The target is a KaiC domain-containing protein from Thermoprotei.

Target sequence: MSGYHLYYETVPTGIEGLDTIIGGGFIRGRTYLISGETGTAKTLTALTFLIQGALKYGEPGIYISVDETYEQFVEGARRFGWDIEDLRARGLIEVLVPEMDIVERIREKDPTAIAKSLVVSIREYVAALNAQRLVIDPIAPLVSLDKDVQVLREYIRVLVMSIEREIGTTNIITTEIPSGSGAISRYGVEEFLATGVFIMGIAKARDGSFKRVMFVRKMRWSPVHPGIYEIEIIPKAGIVVKGQVKEPLVPVTYLPTL

Starting nanobody (VHH), numbered sequentially along the chain: EVKLVESGGGLVQPGGSLRLSCAASGSLSSLFTVGWYRQTPGKQRDLVADILIYGWTIYGDSVKGRFTISRDNTKNTVYLQMNSLKPEDTAVYYCYGRPPSGGQYWGQGTQVTVSS

All structures and outcomes described here are computed, and none has been tested in the laboratory.

The first variant makes the replacement Y54I in CDR2, and predicted binding is much weaker. In the starting design, binder Y54 lies against target helix residues E124 and Y125, and its backbone hydrogen bonds to Y125. With isoleucine, the nanobody cannot be placed reliably. A short, branched side chain probably cannot cover the helix surface as a flat ring does. The starting design remains the reference, the design that each new variant is built from and compared with.

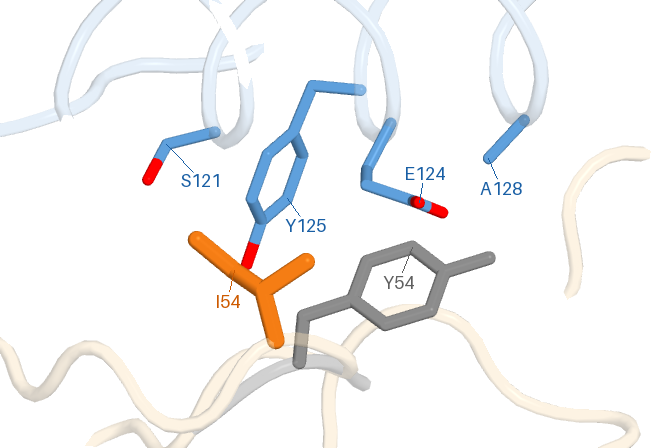
Y54I near target S121, E124, Y125 and A128, with the old side chain in gray, the new one in orange and target residues in blue. Only one of the repeated predictions is pictured each time, with dashes for its possible hydrogen bonds; the description keeps to bonds found in a majority of the models.

R98T, in CDR3, is predicted to be damaging. Binder R98 forms a salt bridge with target E94, hydrogen bonds to the backbone of R88 and rests against R88 and A89. Threonine keeps only the A89 contact, and the hydrogen bond from binder T57 to target E99 also disappears. Arginine's reach and charge seem to be worth the cost of sitting near the positive R88, and it is retained.

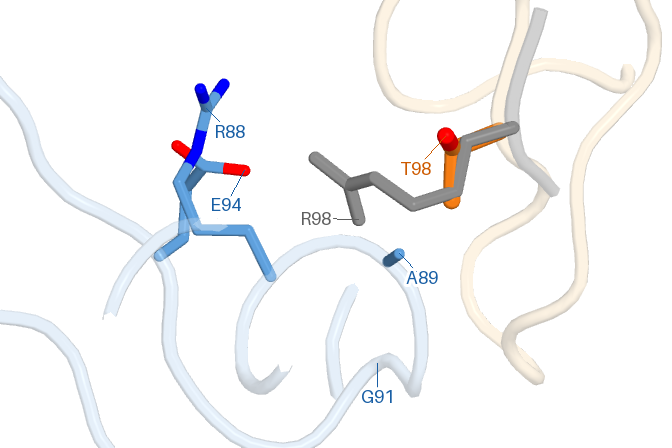
R98T with target R88, A89, G91 and E94.

Y96L, at the base of CDR3, comes out ahead in the prediction. Neither tyrosine nor leucine makes steady contact with the target, and the only other change is that binder R98 no longer touches target A89. The contacts do not explain the gain, which may be an indirect effect on how the loop sits. This variant becomes the reference.

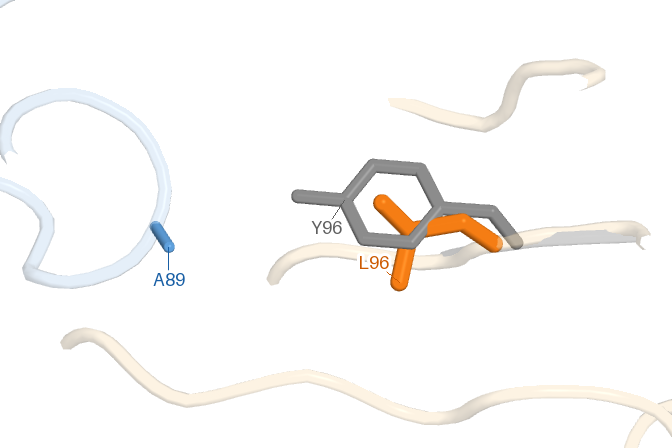
Y96L with target A89.

With L52S in CDR2, the design underperforms in silico by a wide margin. Binder L52 sits against target E94 and Y125. Serine gives up E94 but still touches Y125 and adds a hydrogen bond to it. Nearby, binder I53 loses contact with target Y125, as do the backbone hydrogen bonds from binder Y54 and G55. In this sequence context, the smaller residue may leave the loop poorly seated. The reference is unchanged.

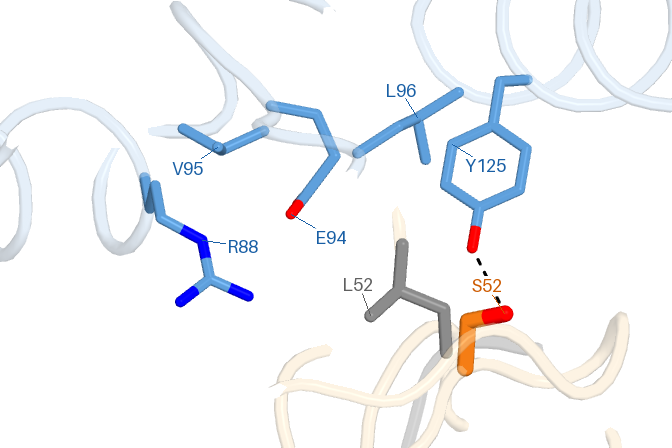
L52S with target R88, E94, V95, L96 and Y125.

A variant combining F32M in CDR1 with L52F, Y54L and G55M in CDR2 falls far behind in the prediction. In the reference, all of these positions engage target Y125, and binder F32 also reaches E94, A128 and L129. The variant has no dependable binding mode, so its contacts cannot be read. Loss of the ring at position 54 echoes Y54I, but no single replacement can be blamed, and none is kept.

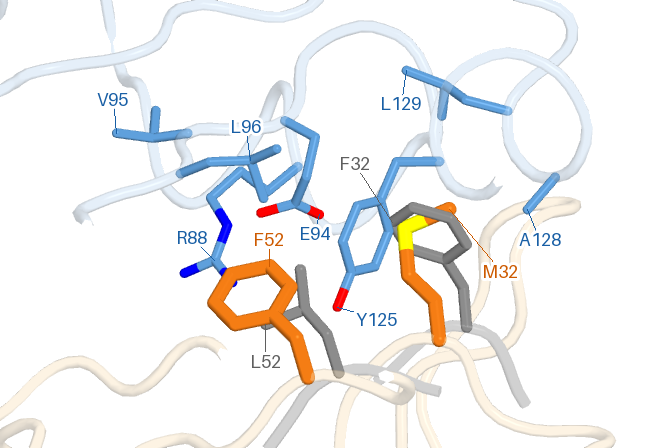
F32M and L52F with target R88, E94, V95, L96, Y125, A128 and L129.

S101R, in CDR3, is predicted to be tolerated, with essentially no change in outcome. Binder S101 only grazes target R90. The longer arginine also brushes G91, A128, L129 and N130 without settling against any of them, which is consistent with a neutral result. The reference keeps serine.

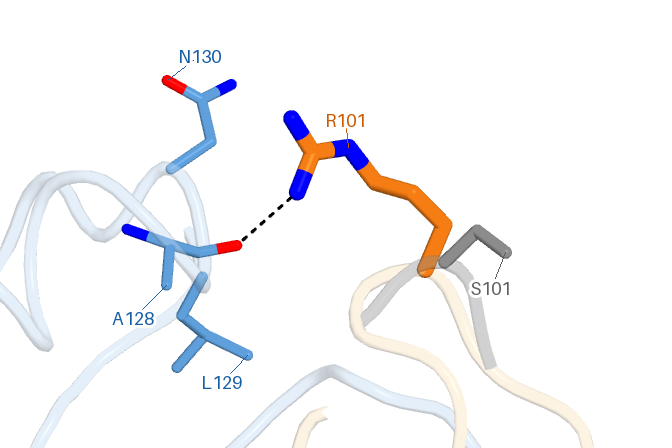
S101R with target A128, L129 and N130.

When F32L, L52V, Y54G and G102D are introduced together, predicted binding is far weaker. The first three shrink binder side chains surrounding target Y125, while G102D puts a charge where the binder skims target A89, R90 and G91. No credible complex emerges. Removing so much nonpolar surface at once is a plausible cause, though the individual effects cannot be separated. The variant is set aside.

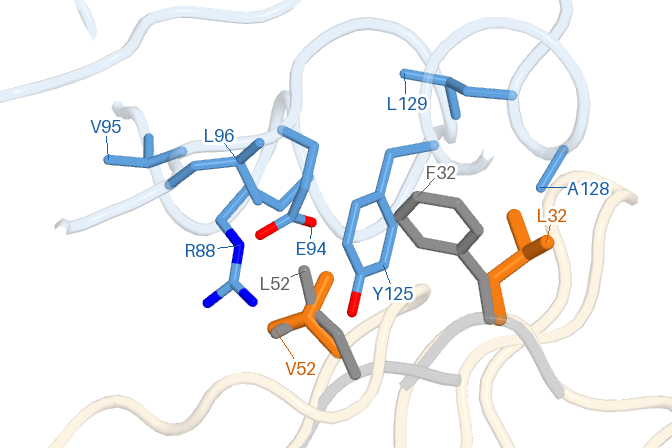
F32L and L52V, with the variant laid onto the earlier design's pose, near target R88, E94, V95, L96, Y125, A128 and L129.

Y54F comes out level with the reference in the prediction. Phenylalanine preserves the contacts with target E124 and Y125 and the backbone hydrogen bond to Y125, and it also reaches A128. Taken with Y54I, this suggests that the ring matters and the hydroxyl is dispensable. Tyrosine stays in the reference.

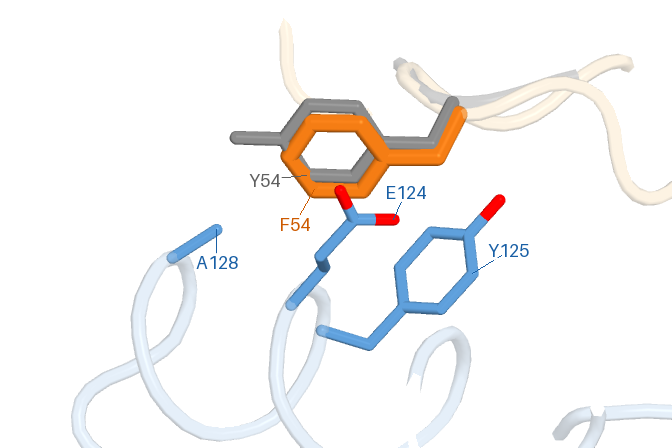
Y54F with target E124, Y125 and A128.

F32L on its own is predicted to be advantageous. Binder F32 lies against target E94, Y125, A128 and L129, whereas leucine touches only E94. Lost contacts do not account for an improvement, although a smaller side chain might let the neighboring loops fit more comfortably. The result also suggests that F32L was not by itself responsible for the poor showing of the earlier combination. It is carried into the new reference.

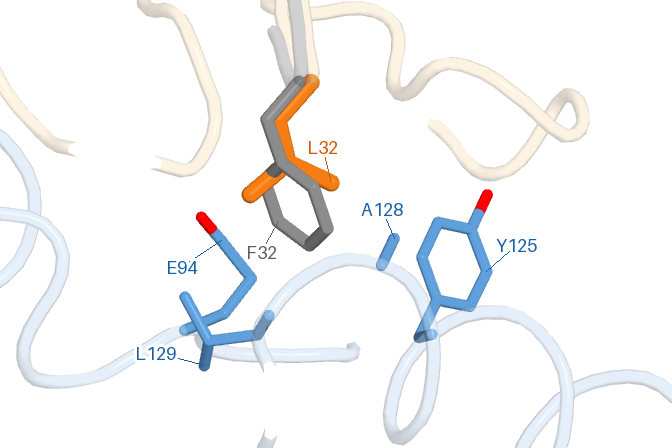
F32L with target E94, Y125, A128 and L129.

For I58L, in CDR2, predicted binding is much weaker. Binder I58 leans on target Y70, and leucine keeps that contact while adding one with V97, so the contacts give no clear reason for the drop. The two residues have the same size but branch at different points, which hints that exact shape matters here. Isoleucine is retained.

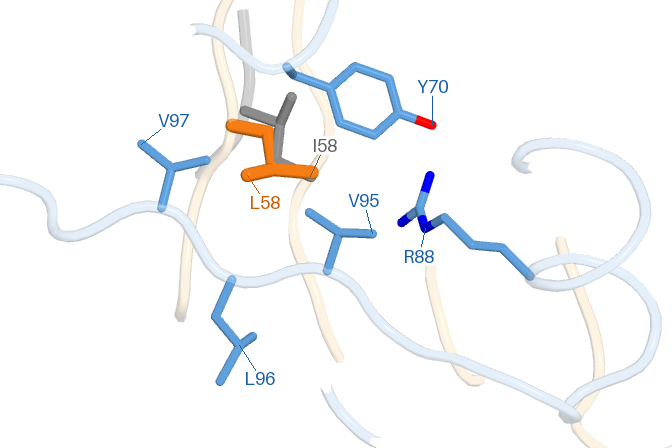
I58L with target Y70, R88, V95, L96 and V97.

I58F likewise underperforms heavily in silico. Where isoleucine met target Y70, no contacts can be assigned to phenylalanine, because the nanobody's placement becomes uncertain. With both a same-sized and a larger hydrophobic residue faring poorly, the site appears to need more than nonpolar character. The reference again keeps I58.

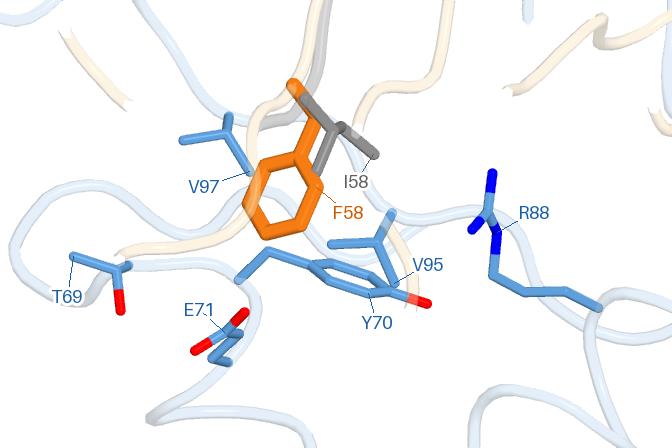
I58F, with the variant laid onto the earlier design's pose, near target T69, Y70, E71, R88, V95 and V97.

Y54F, now made in the reference carrying L32, is predicted to be neutral. Like tyrosine, phenylalanine covers target E124 and Y125 and keeps the backbone hydrogen bond to Y125, this time without reaching A128. The two rings appear interchangeable in both backgrounds, and the reference stands.

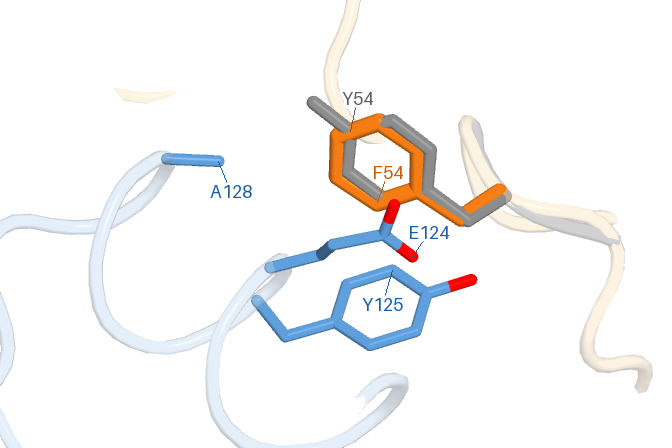
Y54F with target E124, Y125 and A128.

The combination of L52S, I53K, Y54F and S101R outperforms the reference in silico. Binder S52 gives up leucine's contact with target E94 and both touches and hydrogen bonds to Y125, while K53 lacks the contact that isoleucine made with Y125. F54 spreads across target E124, Y125 and A128, and the backbone hydrogen bonds from binder positions 54, 55 and 56 to Y125 are lost. In CDR3, R101 now hydrogen bonds to the backbone of target A128, and binder P100 settles against that same residue.

The hold on the helix thus seems to shift toward A128, but no one replacement can be credited. Alone, L52S was strongly damaging in the prediction, Y54F and S101R were neutral, and I53K was not tested. The effect of S52 therefore appears to depend on its surroundings, which now also include L32. All four replacements enter the reference.

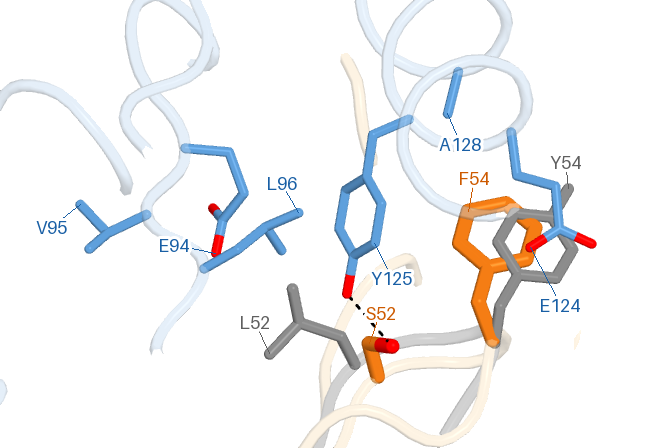
Y54F and L52S with target E94, V95, L96, E124, Y125 and A128.

A variant with F54W, R98F, P100W and G103S comes out far behind in the prediction. In the reference, binder F54 and P100 both meet target A128, R98 pairs with E94, and G103 makes a backbone-to-backbone hydrogen bond with A89. The variant yields no trustworthy arrangement of the two chains. Loss of the salt bridge would agree with R98T, and the tryptophans may crowd the helix, but the causes are not isolated. None of these replacements is kept.

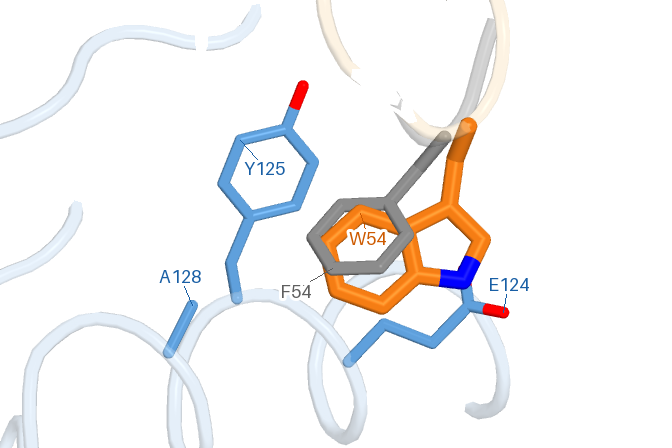
F54W, with the variant laid onto the earlier design's pose, near target E124, Y125 and A128.

The best design overall carries F32L, L52S, I53K, Y54F, Y96L and S101R. Its predicted binding is much stronger than that of the starting nanobody, and its interface is modelled with confidence.

Final sequence: EVKLVESGGGLVQPGGSLRLSCAASGSLSSLLTVGWYRQTPGKQRDLVADISKFGWTIYGDSVKGRFTISRDNTKNTVYLQMNSLKPEDTAVYYCLGRPPRGGQYWGQGTQVTVSS

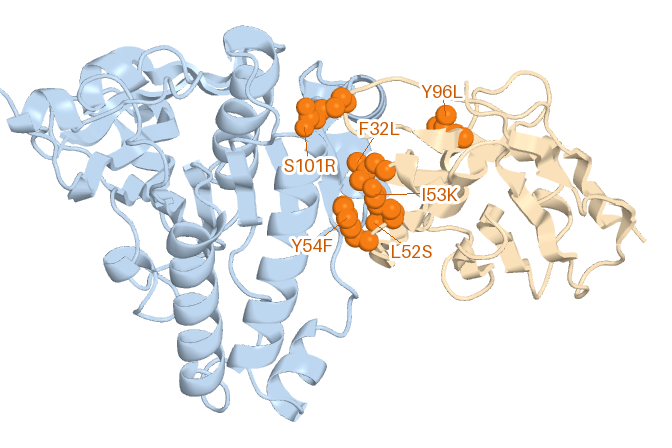
The whole final complex, with the target in pale blue, the binder in pale orange and side chains that differ from the start as orange spheres.

The predictions favor a binder that wraps the target helix around Y125 and A128. Position 54 suits tyrosine or phenylalanine, and leucine is preferred to phenylalanine at position 32. Binder W56, never varied, supplies a large ring against target L96, V97, P98, L118, S121 and Y125. Serine at position 52 is favored only in the final combination, where P100 and R101 engage target A128.

Around target R88, A89 and E94, the favored design offers complementary charges, with binder D50 pairing with R88 and binder R98 with E94, while G103 and Q104 meet A89. Target Y70 is best served by isoleucine at position 58, alongside binder L47. Framework residues Y37 and D61 add hydrogen bonds to target E85 and T69, respectively, though their importance is untested. Away from the contact surface, leucine is favored over tyrosine at binder position 96.

The predictions argue against removing the ring at position 54, giving up R98, replacing I58 with leucine or phenylalanine, and making L52S without supporting changes. They also show that added contacts do not reliably signal a better design against this target.